# Side-chain swaps in an antibody Fv against a Labrys DUF982 protein

## The starting design and how it sat

The starting design was an antibody Fv modelled against a DUF982 domain-containing protein from Labrys. All structures and binding changes described here were predicted by computation, not observed in experiments.

Target: MDDKKLWSCPVRFETGLGQYRTIADTEDAIRFMASNWPTVGGEAHESAQQICIEALEGYVPADDARDAFIEACCEARIIVMSSA

Starting design: VH: DVQLQESGPSLVKPSQTLSLTCSVTGDSVSSGGWSWIRKFPGNRLEYMGFVNYEGDTYYNPSLKSRISITRDTSKNQYYLDLNSVTTEDTATYYCANNGGKYWGQGTLVTVSA VL: DIVLTQSPATLSVTPGNSVSLSCRASQSVLFLLHWYQQKSHESPRLLIKYSNKLESGIPSRFSGSGSGTDFTLSINSVETEDFGMYFCQQRLSSPYTFGGGTKLEIK

Predicted complex (target, then binder):
Amino acid sequence: MDDKKLWSCPVRFETGLGQYRTIADTEDAIRFMASNWPTVGGEAHESAQQICIEALEGYVPADDARDAFIEACCEARIIVMSSA
Amino acid sequence: DVQLQESGPSLVKPSQTLSLTCSVTGDSVSSGGWSWIRKFPGNRLEYMGFVNYEGDTYYNPSLKSRISITRDTSKNQYYLDLNSVTTEDTATYYCANNGGKYWGQGTLVTVSA
Amino acid sequence: DIVLTQSPATLSVTPGNSVSLSCRASQSVLFLLHWYQQKSHESPRLLIKYSNKLESGIPSRFSGSGSGTDFTLSINSVETEDFGMYFCQQRLSSPYTFGGGTKLEIK
């Protein structure tokens, strides 16, 4: 992890039977949303992509991208394991 | 109407620190990401790093031991310091907003004994 | 670092003809790729952001396409003011690297 800004708390969720994914930064989040998203995108998915872009460019906190990613997960019915 | 302008010395001796200032008008330095980019002879561009909305910095790993980007929100300026320069650091240096829409005019810095 | 390879290195064209410039990334950058023009003694000028979005004030003869690893900048009916250098830049992973450039020159 060279110059990446980590989220204050990673997001963990199940991707398949007994398989888990942890997302800890904004770059990884936008990669996952673009490549591995289980549903057709929705309003929260599009908003999370935009907020991730703004965080990568240094205009908003990285944790705003985290919160938007969680909202997109909720929209896609991905059950986030707590780290609240 | 955002404008950026680089200032600083045009000649620096090897082993010294190259120090540049970017003056920003039309936007606040505290509002977002601000970057330094340089163009070497031969038209190669290198992204050097940026400072974000709260002053955190992100550096190109190739420069990480030598580079510092800082800002002064009261003067609406941000700065580049590049330590221990060699002739290979000769380039035109640009400041830019991180999104890439607004660039300074560029300043040629020559590193020569 | 993500390496961007631009081809061709030099492209000669007669004004009025159309051209396409290629940028290929060493790994997927999704849609997060910008295109810039730089003429002699000028700063880079943003043309296309996020693969295919034309920046305000840029002529509509410029367009961008592609995603993942393969991207194209197209110039329909090249004009004399279009000659110069063209660079791509990825915006997904810091450092936000540039391609080596394509020089567009008069044939």

Residues are numbered sequentially along each chain, not by an antibody scheme, and binder residues are marked heavy or light.

The heavy chain held the target loop from G58 to P61. Heavy G33 and Y53 made main-chain hydrogen bonds with target G58, while heavy E54, D56 and K64 formed salt bridges near the target's N-terminus. The light chain lay across the helices, with light L30 on target I30, R31 and A34, and light F31, L32 and Y50 on target I53. Both chains reached target E57.

Each new design was built on the best one so far, the incumbent, and compared with it.

## The heavy-chain loops

Design 1 made the swap heavy Y59N in CDR-H2, where the tyrosine had only grazed target D3. It was predicted to improve binding and became the incumbent. The asparagine's contact with target D3 was just as faint, so the contacts did not explain the gain.

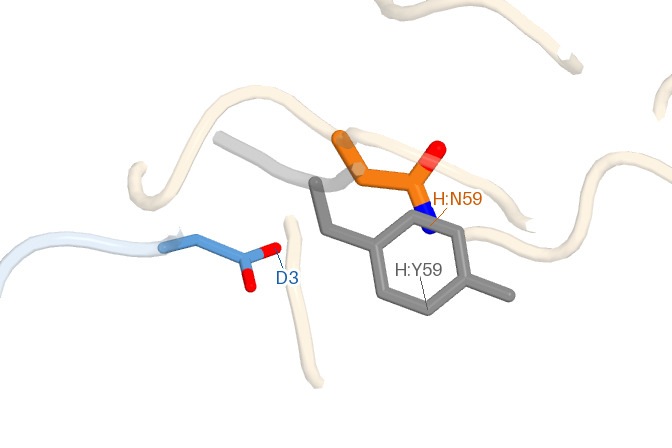
Heavy Y59N beside target D3, with the old side chain in gray, the new one in orange and the target in blue. Throughout, dashed lines are the polar contacts of just the one model drawn; the discussion ignores those that don't recur across predictions.

Design 2 combined heavy Y53D, heavy G99R and light L92F. Heavy Y53 in CDR-H2 had lain against target Y59, V60 and P61, the backbone of heavy G99 in CDR-H3 had hydrogen-bonded to target Y59, and light L92 in CDR-L3 had rested on target E27 and R31. The design ranked far lower and was dropped. It could not be placed reliably on the target. Trading an aromatic ring for a small acid was a plausible cost, but no swap could be singled out.

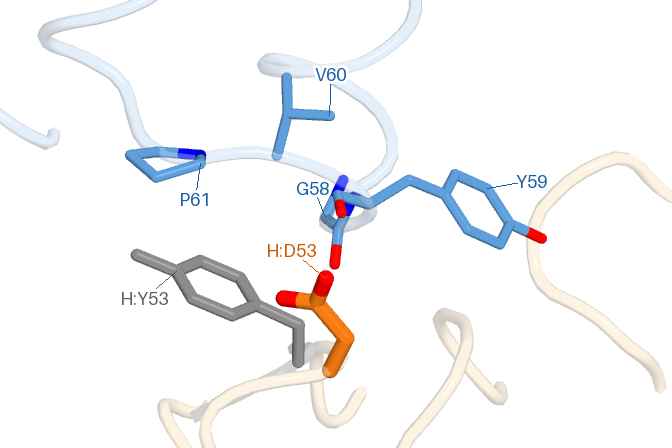
Heavy Y53D, laid onto the incumbent's pose, with target G58, Y59, V60 and P61.

Design 3 carried heavy G32I in CDR-H1, at a glycine that had just brushed target G58 and Y59. It was predicted to destabilize the complex greatly and was not kept. The isoleucine packed against target Y59, and contacts appeared between heavy Y58 and target K4 and between light S28 and target R31. However, heavy N52 left target G58, and heavy N97 lost its hydrogen bond to target Y59. A branched side chain may have distorted a loop that relied on glycine's flexibility.

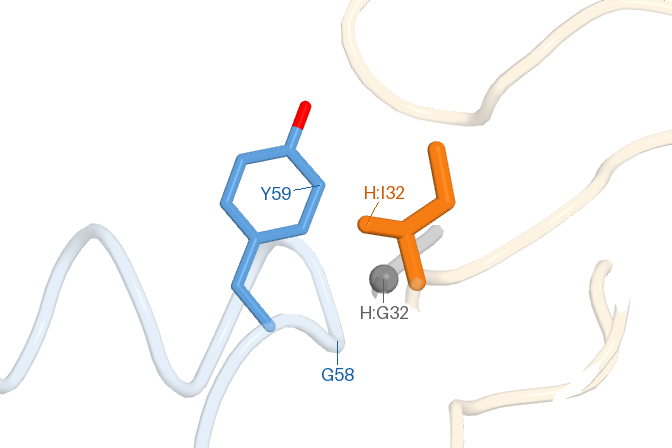
Heavy G32I next to target G58 and Y59.

Design 4 took heavy G99R alone, replacing the glycine whose backbone had bonded to target Y59. It was a better predicted binder and became the incumbent, with heavy Y59N retained. The arginine formed a salt bridge with target E57 and lay against target Y59, although heavy N97 lost its bond to that tyrosine. A long, positive side chain probably suited a spot offering both an acid and a ring. This also pointed to the other swaps, or the combination, as the trouble in design 2.

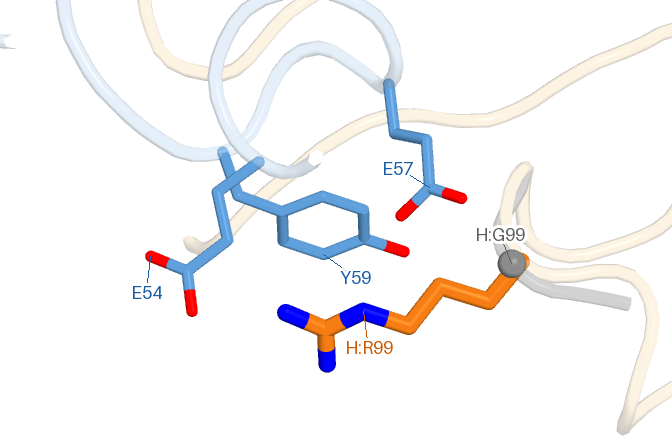
Heavy G99R with target E54, E57 and Y59.

Design 5 removed a hydroxyl through heavy Y53F, where the tyrosine had covered target G58 through P61. Predicted binding was essentially unchanged, and the incumbent stayed. The phenylalanine kept the main-chain bond to target G58 and the packing on target Y59, V60 and P61, while heavy F50 and light R91 lost the contacts with target E57 that they had in the incumbent. The hydroxyl appeared dispensable.

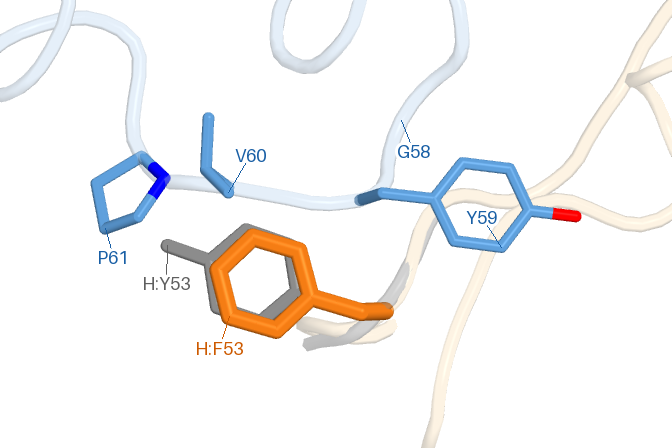
Heavy Y53F against target G58, Y59, V60 and P61.

Design 6 brought together heavy G33F, Y53H and E54F. Heavy G33 in CDR-H1 had bonded through its backbone to target G58 and Y59, heavy Y53 had covered the same loop, and heavy E54 had paired with target K5. The swaps were predicted to impair binding severely and were discarded. No dependable binding arrangement emerged. A phenyl ring might not have fitted where glycine approached so closely, though either accompanying swap could have contributed.

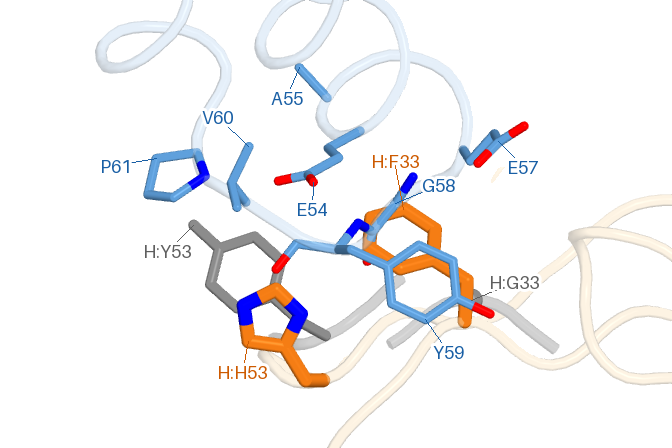
Heavy Y53H and G33F, laid onto the incumbent's pose, with target E54, A55 and E57 through P61.

## Light CDR3

Design 7 introduced light Y96E, at a tyrosine that had hydrogen-bonded to the backbone of target L56. It was a much poorer predicted binder and was set aside. The glutamate found no stable partner on the target. The cost may have come from removing the ring, from adding negative charge near target E57, or both.

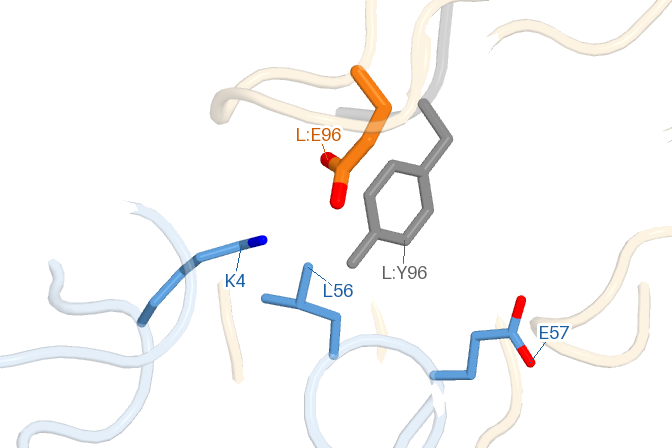
Light Y96E with target K4, L56 and E57.

Design 8 made light S94N, where the serine had only skimmed target D2. It ranked about level with the incumbent and was not adopted. The asparagine made no lasting contact, suggesting that this position lay at the fringe of the interface.

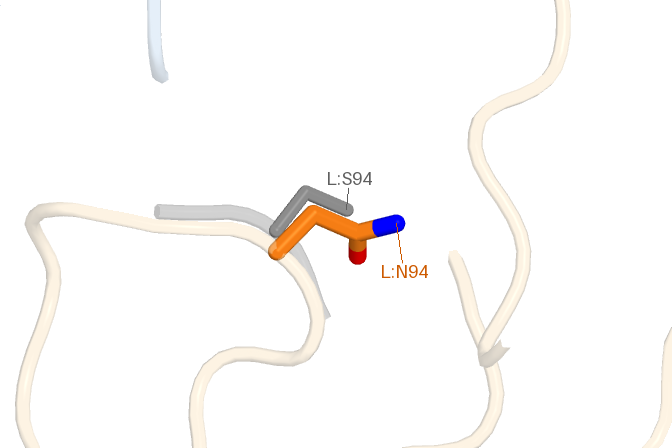
Light S94N, with no target residue near enough to be drawn.

## Around the target loop and N-terminus

Design 9 added a methyl group through heavy G33A, at the glycine bonded to target G58 and Y59. The predicted stability of the complex hardly moved, so glycine was retained. The alanine packed against both residues and kept the bond to target Y59, but its bond to target G58 was lost, as was the salt bridge from light R91 to target E57. There seemed to be room for a methyl, with new packing perhaps offsetting the losses.

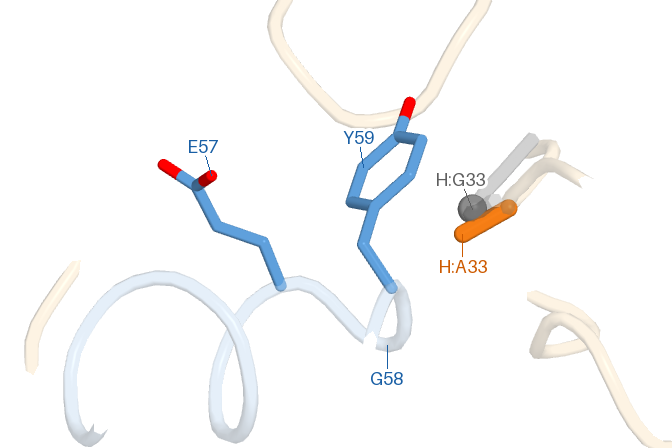
Heavy G33A beside target E57, G58 and Y59.

Design 10 combined heavy N98Q, heavy R99Q and light S94F. Heavy N98 had bonded to the backbone of target E57, heavy R99 had engaged target E57 and Y59, and light S94 had brushed target D2. The design ranked lower and was dropped. Both glutamines touched target Y59, and heavy Q98 also packed against target E57, but the former hydrogen bond and salt bridge were gone. Light F94 had no steady partner, heavy G33 lost its bonds to the loop, and heavy F50 left target E57. Weaker polar anchoring was a likely cause, though the swaps were not separated.

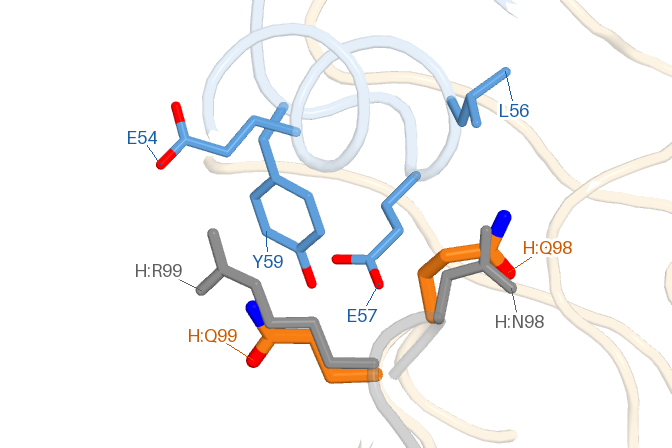
Heavy N98Q and R99Q with target E54, L56, E57 and Y59.

Design 11 carried heavy Y58F in CDR-H2, where the tyrosine had leaned on target K5. It was a comparable predicted binder, and the incumbent stood. Phenylalanine made the same contact, so the ring was probably enough to lie along the lysine's hydrocarbon chain.

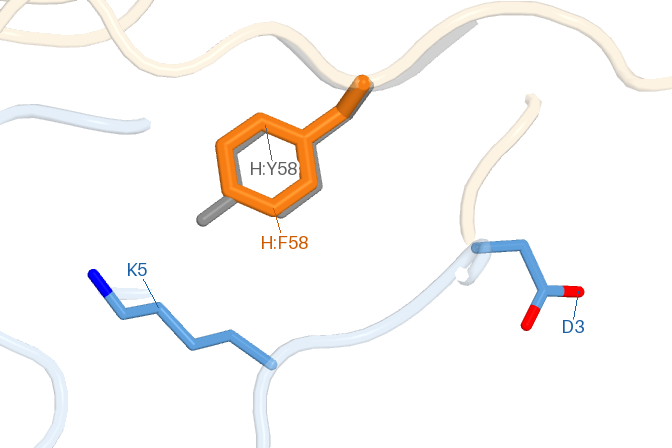
Heavy Y58F near target D3 and K5.

Design 12 joined heavy G33H, heavy D56N and light S94W. The glycine had bonded to target G58 and Y59, the aspartate had formed a salt bridge with target K5, and the serine had grazed target D2. The set was predicted to destabilize the complex strongly and was not kept. Its position on the target was too uncertain for contacts to be read. Crowding at heavy position 33 was again a possible cause, without being isolated.

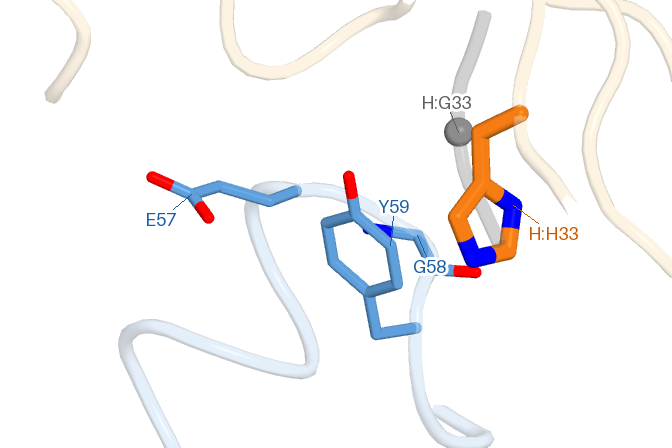
Heavy G33H with target E57, G58 and Y59.

Design 13 made heavy G32D, heavy Y53R and light L30K. Heavy G32 had lightly touched target G58 and Y59, heavy Y53 had covered that loop, and light L30 in CDR-L1 had sat on target I30, R31 and A34. It ranked far below the incumbent and was discarded. The model settled on no trustworthy placement. Every swap added a charge, and any could have been costly, whether by constraining CDR-H1, removing the ring from the target loop or placing lysine beside target R31.

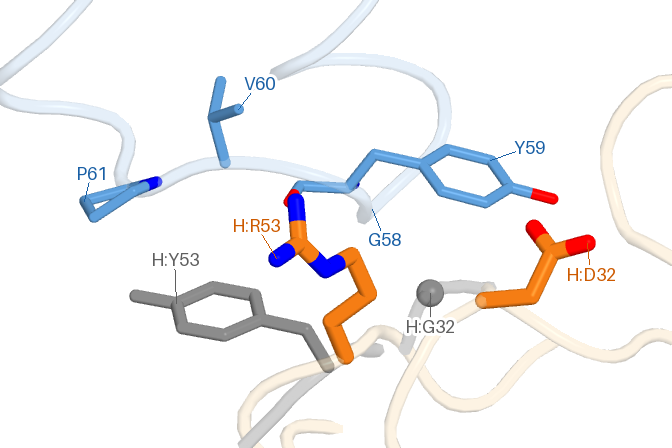
Heavy Y53R and G32D, laid onto the incumbent's pose, with target G58, Y59, V60 and P61.

Design 14 introduced heavy D56S, at the CDR-H2 aspartate paired with target K5. It was predicted to leave binding about the same and was not carried forward. The serine had no persistent target contact. The salt bridge apparently added little, as often happens when water competes for the charges.

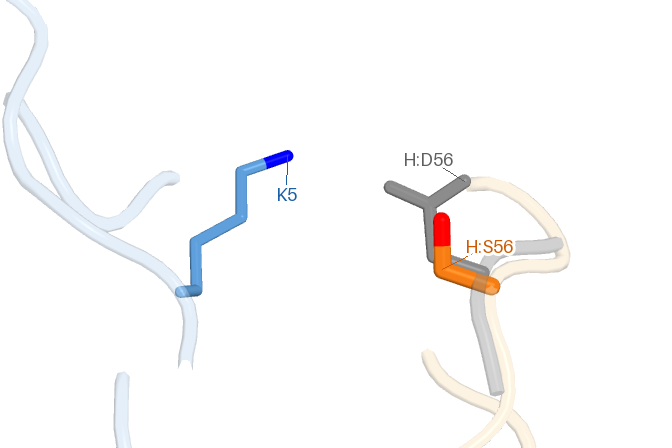
Heavy D56S beside target K5.

## The target helices and adjoining loop

Design 15 combined heavy Y53F, light F31W and light Y96F. Heavy Y53 had covered target G58 through P61, light F31 in CDR-L1 had rested on target I53, and light Y96 had bonded to the backbone of target L56. The combination was predicted to stabilize the complex and became the incumbent.

Light W31 spanned target I30, Q49 and I53, and light Q27 gained a hydrogen bond to target R31. Heavy F53 still held the loop, while light F96 only brushed target L56. The tryptophan's broader coverage of the helices was a plausible source of the gain, since heavy Y53F alone had been neutral, but neither light swap was tested separately. Losing the hydrogen bond at light position 96 was tolerated here, suggesting that design 7 had suffered more from the charge or the missing ring.

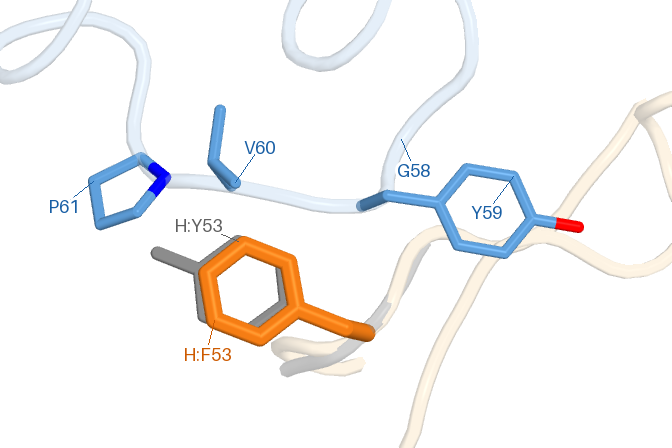
Heavy Y53F with target G58, Y59, V60 and P61.

Design 16 carried heavy G33L, light L92F and light S93P. Heavy G33 had bonded to target G58 and Y59, light L92 had lain on target E27 and R31, and light S93 had hydrogen-bonded to target E27. It was a far poorer predicted binder and was dropped.

Light F92 reached further, to target I30 and L56, and heavy R99 gained a salt bridge with target E54. Light P93, however, lost the bond to target E27, and heavy L33 pressed on the loop without glycine's hydrogen bonds. Heavy F53 lost its main-chain bond to target G58, and heavy F50 and N52 came away from target E57 and G58, respectively. The leucine may have wedged the heavy chain off the loop, although the light swaps could have shared the blame.

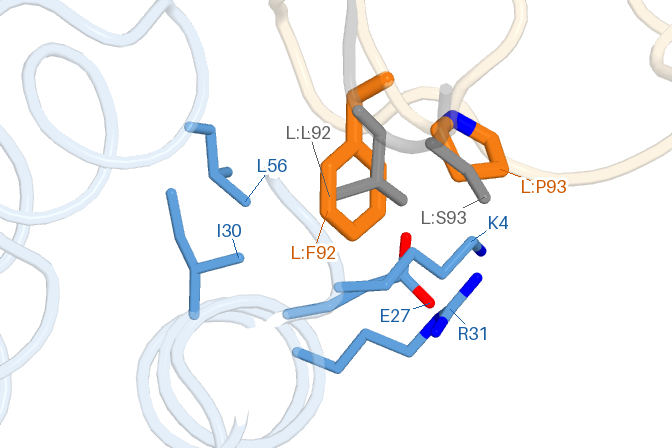
Light L92F and S93P with target K4, E27, I30, R31 and L56.

## The whole interface

Design 15 was the best overall and ranked far higher than the start, with a confidently predicted interface. It carried heavy Y53F, Y59N and G99R, and light F31W and Y96F.

Final design: VH: DVQLQESGPSLVKPSQTLSLTCSVTGDSVSSGGWSWIRKFPGNRLEYMGFVNFEGDTYNNPSLKSRISITRDTSKNQYYLDLNSVTTEDTATYYCANNRGKYWGQGTLVTVSA VL: DIVLTQSPATLSVTPGNSVSLSCRASQSVLWLLHWYQQKSHESPRLLIKYSNKLESGIPSRFSGSGSGTDFTLSINSVETEDFGMYFCQQRLSSPFTFGGGTKLEIK

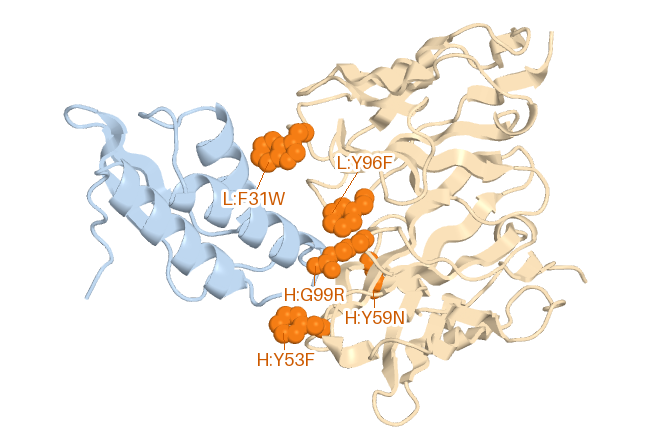
The whole final complex, with the target in pale blue, the binder in pale orange and the side chains that differ from the start as orange spheres.

At the target loop from G58 to P61, the predictions favored a close backbone approach, with glycine at heavy 32, glycine or alanine at heavy 33, and tyrosine or phenylalanine at heavy 53. Around target E57 they favored positive and polar partners, notably arginine at heavy 99, alongside heavy N98, light Y50 and light R91. On the helices, the preferred design covered target I30, A34 and I53 with nonpolar light L30, W31 and L32, bordered by hydrogen bonds to target E27 and R31. It also kept an aromatic ring at light 96. Asparagine was favored at heavy 59 for no evident structural reason.

Predicted binding depended little on the hydroxyls of heavy Y53 and Y58, the salt bridge from heavy D56, or serine versus asparagine at light 94. The predictions argued against isoleucine at heavy 32 and glutamate at light 96. On the evidence of combined swaps only, they also argued against charged residues at heavy 53 and bulky side chains at heavy 33.